Researcher: The target is a coiled-coil protein from Gammaproteobacteria, possibly just one domain of it: MDRDAEVLEIYHRNISKEEKIHLLEEMALDLRNEMEAQDQNMHPEIHNKLAEGLRLATNFIRELQSLNKS

The starting binder is this nanobody: EVQLVESGGGLVQPGGSLRLSCAASGFTFSSSIMSWVRQAPGKGLEWIGRIYGFGYIVYNPSLKSLVTISRDNSKNTLYLQMNSLRAEDTATYYCAKDDPGGSGSYYSIGGVDYWGQGTTVTVSS

Predicted complex (target, then binder):
Amino acid sequence: MDRDAEVLEIYHRNISKEEKIHLLEEMALDLRNEMEAQDQNMHPEIHNKLAEGLRLATNFIRELQSLNKS
Amino acid sequence: EVQLVESGGGLVQPGGSLRLSCAASGFTFSSSIMSWVRQAPGKGLEWIGRIYGFGYIVYNPSLKSLVTISRDNSKNTLYLQMNSLRAEDTATYYCAKDDPGGSGSYYSIGGVDYWGQGTTVTVSS
């Protein structure tokens, strides 16, 4: 229900960076599809919560991808 | 070696505002998870909030309306802005390098790798 909490759970999970990226990419796709599928019947506040979760997942993916450069 | 040095504490009147700073060195600040924690005289530690490398913040829900955490990765500096200060906000404020671990609550402090020495804020009329 709290999509930010779901994203945080994946990010902090004791698994490889590559697996975290994969799971976060799957979650970002699911969030995007949910926003598109429910667009006509979705309360704006719910849409905004999904968008916040999507943005968070995307930022973590970018962060995890950049760690190989250090 | 990791060093965290807080500054900006002092005496402030009720209703006033104060910005605390934490200068960090000895680690890669821009990808670190950082927290602010405070301890009122004679009380236990109270976690204020956590900020991730790209700026996402998780606050203690009871303090969320009173404080703003920010960071400047180009200056290796963590900030705590406090507004509308009250006597109960009198405390020593600590900067912490946070490691929340694999599982657990994301709305409280996880494991702290390193602490600063603290800066004291006194709110007195």

Numbering runs sequentially along each chain. How does the nanobody sit?

Modeller: It has no reliable placement on the target. All structures and binding effects here are computed, with no experimental measurements behind them. Each step mutates the template, meaning the best nanobody so far, and is compared with it.

Researcher: What does serine 31 to tyrosine do in CDR1?

Modeller: Predicted affinity is about the same, so the template stays. Neither version settles on the target, leaving no contacts to interpret.

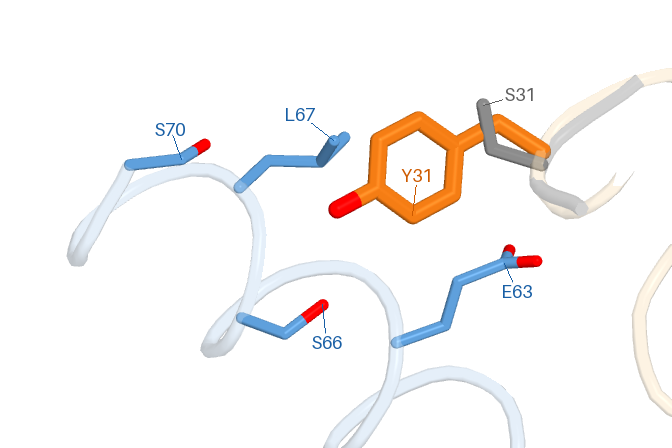
Serine 31 to tyrosine, with the old side chain gray, the new one orange, and target Glu63, Ser66, Leu67 and Ser70 blue. Here and below, any dashes link polar atoms that lie close in one sampled model; the description keeps to bonds found in a majority of the models.

Researcher: And glycine 101 to aspartate, in CDR3?

Modeller: It ranks about level and is not kept. With or without the added charge, the placement is uncertain.

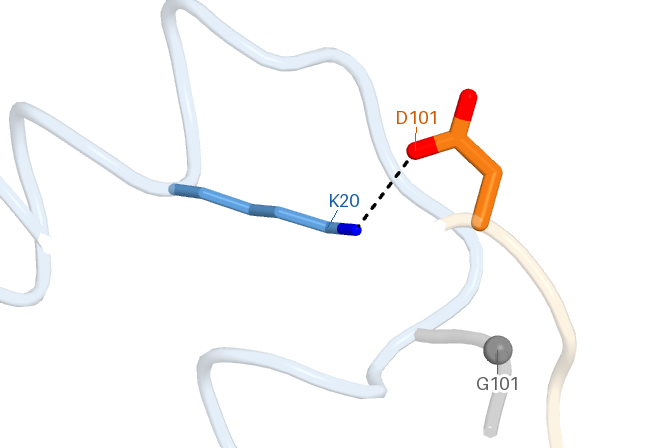
Glycine 101 to aspartate near target Lys20, with the old binder laid onto the new pose.

Researcher: What about isoleucine 33 to aspartate, in CDR1?

Modeller: Predicted affinity increases greatly, and this becomes the template. A well-defined pose appears, with binder Asp33 hydrogen bonding to target Tyr11. Isoleucine's side chain cannot make that bond, which may explain the gain despite the nearby negative charge of target Glu63.

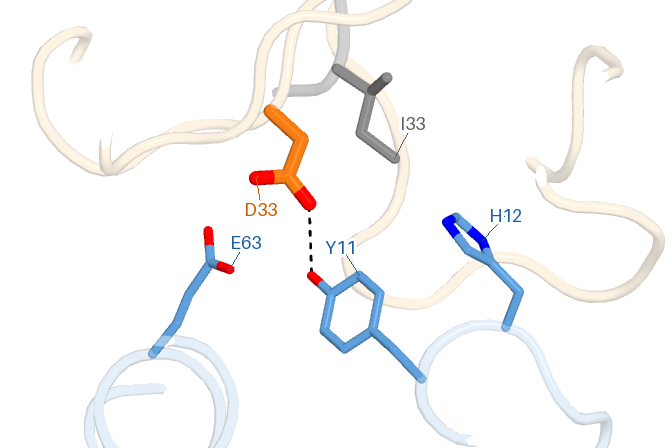
Isoleucine 33 to aspartate, with target Tyr11, His12 and Glu63.

Researcher: Tyrosine 107 to asparagine, in CDR3?

Modeller: The calculation favors it, and it is carried forward. Neither residue touches the target consistently, so the contacts do not explain why.

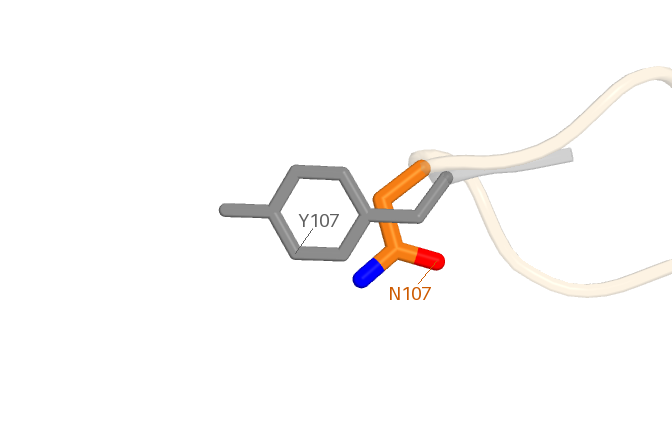
Tyrosine 107 to asparagine, with no target residue close enough to draw.

Researcher: How about aspartate 33 to tyrosine, together with glycine 104 to glutamine and tyrosine 106 to histidine in CDR3?

Modeller: That step ranks far worse and is dropped. The pose becomes uncertain. In the template, Asp33 bonds to target Tyr11, Gly104 grazes target His12, and Tyr106 lies against target Ala5, Leu8 and His12. Losing the bond or the packing could matter, but no single mutation can be blamed.

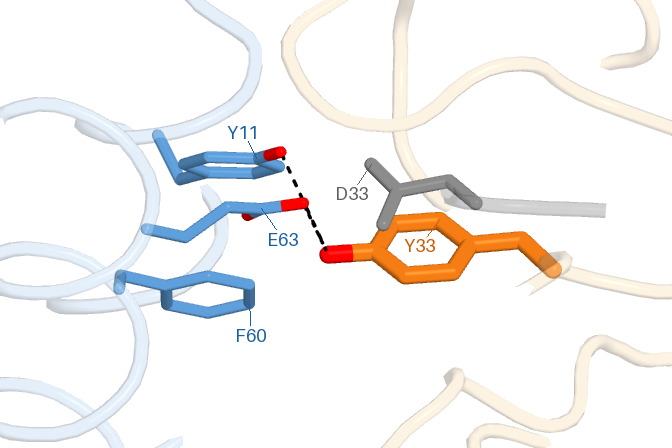
Aspartate 33 to tyrosine, with target Tyr11, Phe60 and Glu63.

Researcher: Phenylalanine 54 to asparagine, in CDR2?

Modeller: It is predicted to be very damaging, so Phe54 stays. Its ring rests on target Leu56, Asn59 and Phe60, while the mutant has no dependable pose. A small polar amide is probably poor cover for this largely hydrophobic helical surface.

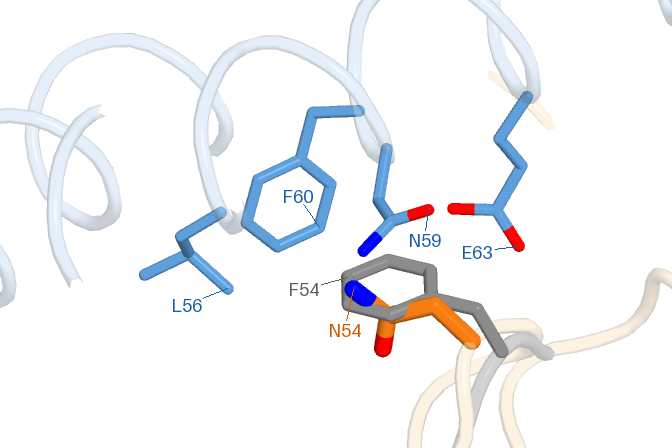
Phenylalanine 54 to asparagine, with the variant laid onto the earlier pose beside target Leu56, Asn59, Phe60 and Glu63.

Researcher: What happens with tyrosine 52 to tryptophan in CDR2, plus glycine 101 to methionine and tyrosine 106 to valine?

Modeller: Predicted affinity decreases sharply, and the template stands. No clear placement survives. Binder Tyr52 had nestled among target Leu8, Tyr11, His12 and Phe60, hydrogen bonding to the histidine, and the backbone of binder Gly101 had bonded to target Lys20. Tryptophan may crowd the first site, and valine may fall short of the surface Tyr106 covered, but these effects cannot be separated.

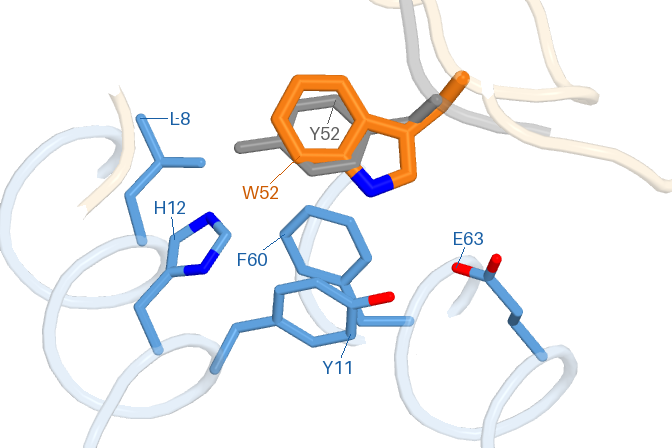
Tyrosine 52 to tryptophan, with target Leu8, Tyr11, His12, Phe60 and Glu63.

Researcher: Arginine 50 to histidine, in CDR2?

Modeller: The calculation strongly disfavors it, so Arg50 remains. Arginine leans against target His12, whereas the shorter replacement makes no lasting contact and the pose shifts. Reach seems to matter. Binder Asp33 is no longer close to target Glu63, but any relief of repulsion fails to compensate.

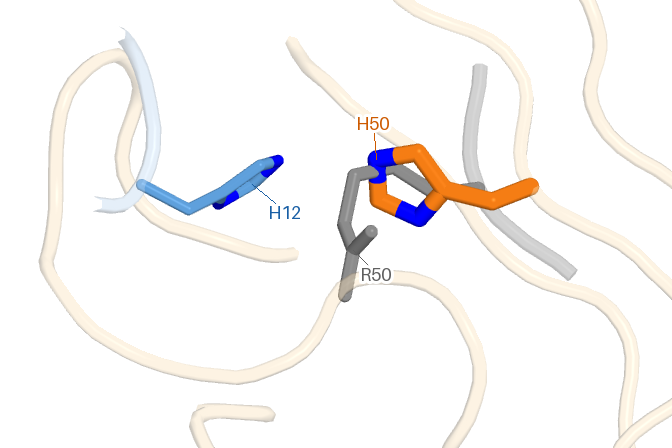
Arginine 50 to histidine beside target His12.

Researcher: What of glycine 53 to serine in CDR2, with glycine 101 to tryptophan and serine 103 to glycine in CDR3?

Modeller: The combination is predicted to be advantageous, and all three enter the template. Ser53 hydrogen bonds to target Glu63, as glycine did through its backbone. Trp101 trades a backbone bond to target Lys20 for packing against target Lys17, Lys20, Leu64 and Leu67. Its broad ring plausibly suits the leucines and the lysines' hydrocarbon stems, though this step cannot assign credit. Position 103 still brushes target His12, and now Asn14 too.

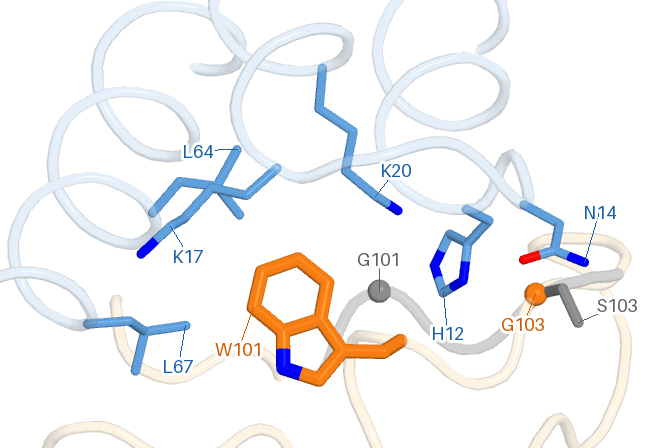
Glycine 101 to tryptophan and serine 103 to glycine, with the old binder laid onto the new pose near target His12, Asn14, Lys17, Lys20, Leu64 and Leu67.

Researcher: Glycine 102 to leucine, in the same CDR3 loop?

Modeller: It ranks far worse and is discarded. Neither residue holds a target contact, and binder Pro100 even gains packing on target Tyr11 and a backbone bond to target Lys20. The contacts leave the loss unexplained; perhaps the loop needs glycine's backbone freedom.

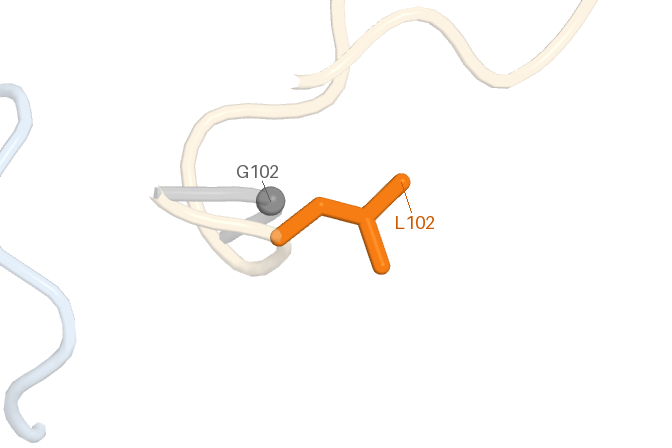
Glycine 102 to leucine, with no target residue within drawing distance.

Researcher: Proline 100 to glutamate?

Modeller: Predicted affinity decreases, so proline stays. It skims target Tyr11 and Lys20, while glutamate only grazes target Leu67. Next door, binder Trp101 loses its packing on target Lys20, Leu64 and Leu67, suggesting that proline's rigidity helps position that ring.

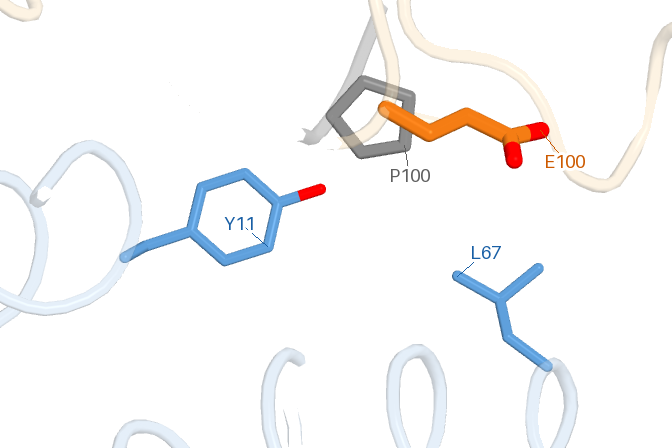
Proline 100 to glutamate, with target Tyr11 and Leu67.

Researcher: Tyrosine 56 to phenylalanine in CDR2, with tryptophan 101 to phenylalanine and glycine 103 to alanine?

Modeller: This set is disfavored by the calculation and left behind. Lacking the hydroxyl, binder Phe56 still meets target Leu8 and Leu56 but loses the hydrogen bond and packing with target Asp4. The smaller Phe101 retains only target Lys17 and Leu67, while Ala103 presses on target Asn14. Any of the three could contribute.

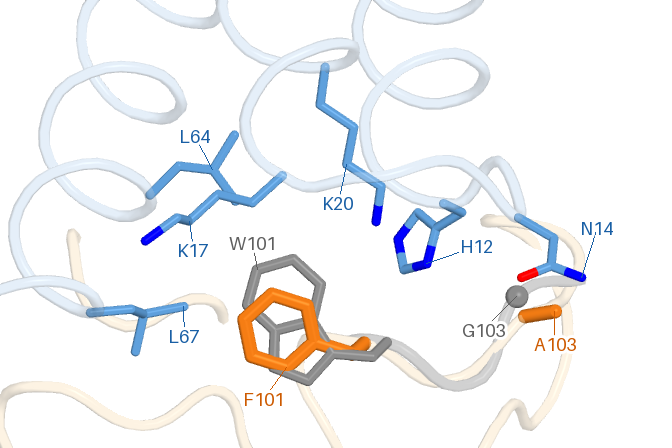
Tryptophan 101 to phenylalanine and glycine 103 to alanine, with target His12, Asn14, Lys17, Lys20, Leu64 and Leu67.

Researcher: How does proline 100 to phenylalanine fare?

Modeller: It ranks much worse, leaving the template unchanged. The ring lies against target His12, where proline made only glancing contacts elsewhere. Added packing does not explain a loss; as with glutamate, altered loop shape might.

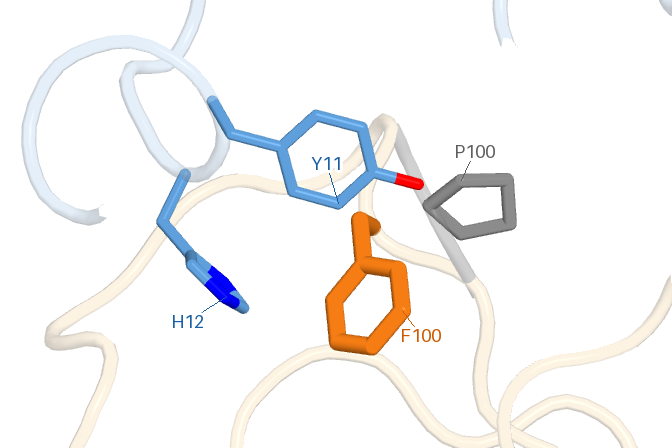
Proline 100 to phenylalanine, with target Tyr11 and His12.

Researcher: And tryptophan 101 to lysine?

Modeller: That is predicted to be damaging, and Trp101 is retained. Lysine gives up the patch of target Lys17, Lys20, Leu64 and Leu67 and just brushes target Asn14. This single mutation supports a role for the ring, although repulsion from the target's lysines may also count.

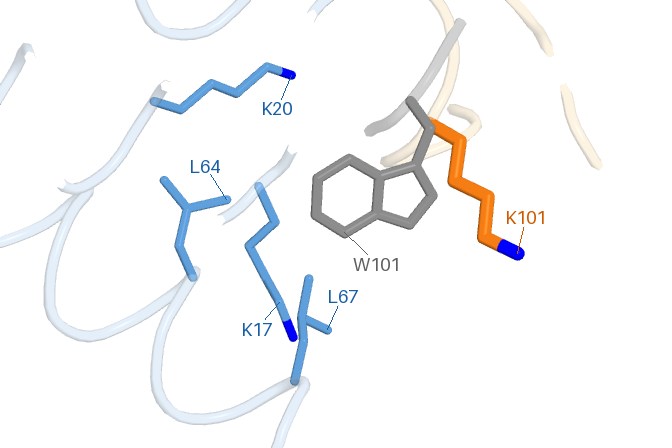
Tryptophan 101 to lysine, with target Lys17, Lys20, Leu64 and Leu67.

Researcher: Glycine 104 to glutamine, on its own?

Modeller: It is predicted to be tolerated, with no real gain, and is not adopted. The backbone-to-backbone hydrogen bond with target His12 persists, glutamine adds bonding and packing there, and binder Ser53 gains packing on target Glu63. Extra contacts need not raise predicted affinity. This also hints that the mutations at 33 and 106 drove the earlier combined loss, though the template differed.

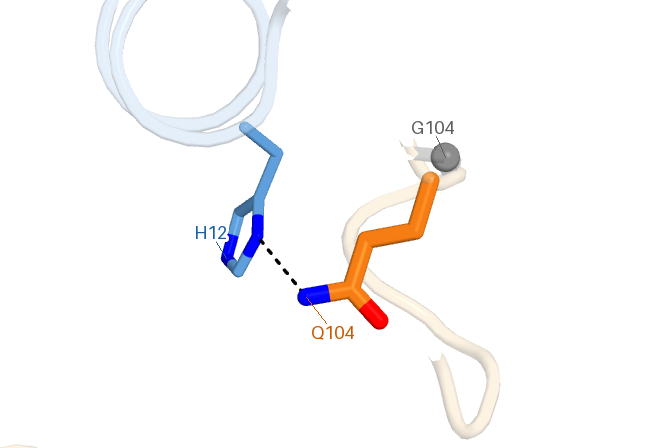
Glycine 104 to glutamine beside target His12.

Researcher: Tyrosine 56 to aspartate?

Modeller: Predicted affinity decreases steeply, so Tyr56 stays. It bonds to target Asp4 and covers that residue along with target Leu8 and Leu56, whereas the mutant cannot be placed reliably. Aspartate removes the ring and probably sets one negative charge against another.

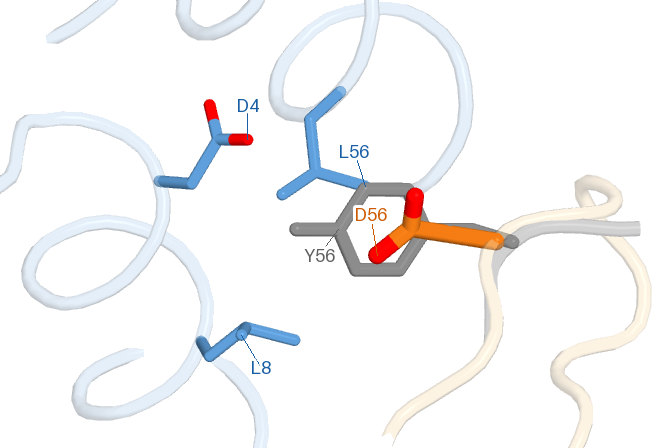
Tyrosine 56 to aspartate, with the variant laid onto the earlier pose near target Asp4, Leu8 and Leu56.

Researcher: Serine 31 to aspartate?

Modeller: The ranking hardly moves, and serine remains. It lightly touches target Glu63, and aspartate adds only faint contact with target Ser66 and Leu67, as fits a position at the rim.

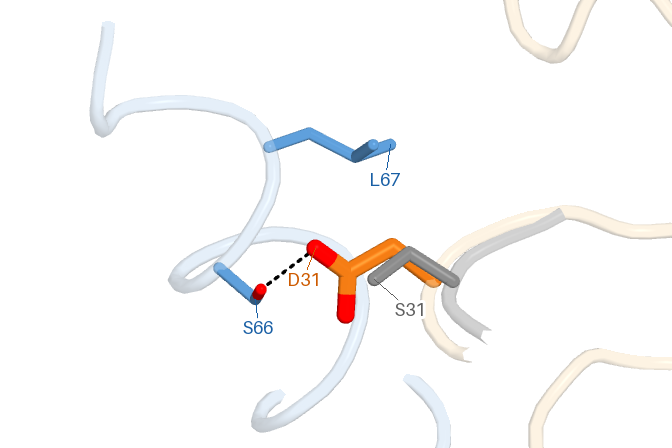
Serine 31 to aspartate, with target Ser66 and Leu67.

Researcher: Glycine 103 to aspartate?

Modeller: It ranks worse and is not kept. Aspartate turns a light touch on target Asn14 into packing, and binder Pro100 gains a backbone bond to target Lys20. However, binder Trp101 loses its packing on that lysine, and binder Gly104 loses its backbone bond to target His12. The new side chain seems to rearrange the loop at its neighbors' expense.

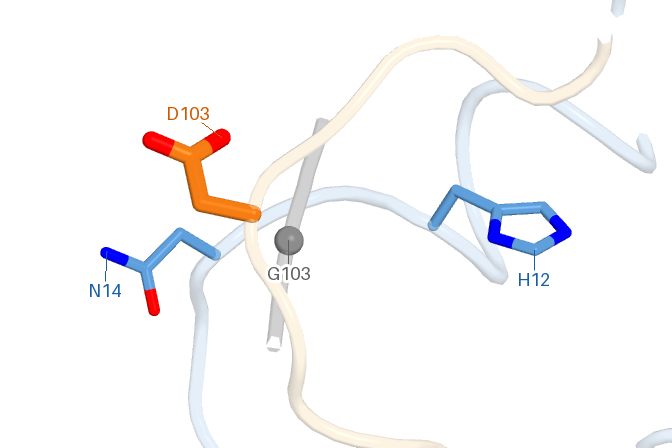
Glycine 103 to aspartate, with target His12 and Asn14.

Researcher: Which design comes out best overall?

Modeller: The one carrying isoleucine 33 to aspartate, glycine 53 to serine, glycine 101 to tryptophan, serine 103 to glycine and tyrosine 107 to asparagine. It ranks far better than the start and has a confidently predicted interface: EVQLVESGGGLVQPGGSLRLSCAASGFTFSSSDMSWVRQAPGKGLEWIGRIYSFGYIVYNPSLKSLVTISRDNSKNTLYLQMNSLRAEDTATYYCAKDDPWGGGSYNSIGGVDYWGQGTTVTVSS

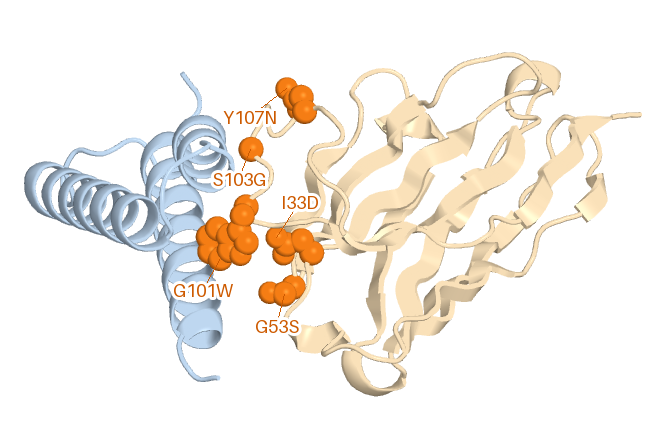
The final complex, with the target pale blue, the binder pale orange and the side chains that differ from the start as orange spheres.

Researcher: So what does this target want from a binder?

Modeller: The predictions favor aromatic cover for its helices. Binder Tyr52, Phe54, Tyr56 and Tyr106, helped by Val58, spread over the surface around target Leu8, His12, Leu56 and Phe60, while binder Trp101 covers the lysine and leucine patch. Polar partners complete the interface: binder Asp33 for target Tyr11, Ser53 for target Glu63, Tyr56 for target Asp4, and Tyr52, the long Arg50 and the Gly104 backbone for target His12. Positions 52, 53 and 106 change only in combinations, so their individual needs are less certain.

In CDR3, the calculations prefer Pro100, Gly102 and Gly103, probably for loop shape, and Asn107 for reasons the contacts do not show. They disfavor polar or charged replacements for the rings at 54, 56 and 101, histidine at 50, and new side chains at 100, 102 or 103, even when these add contacts.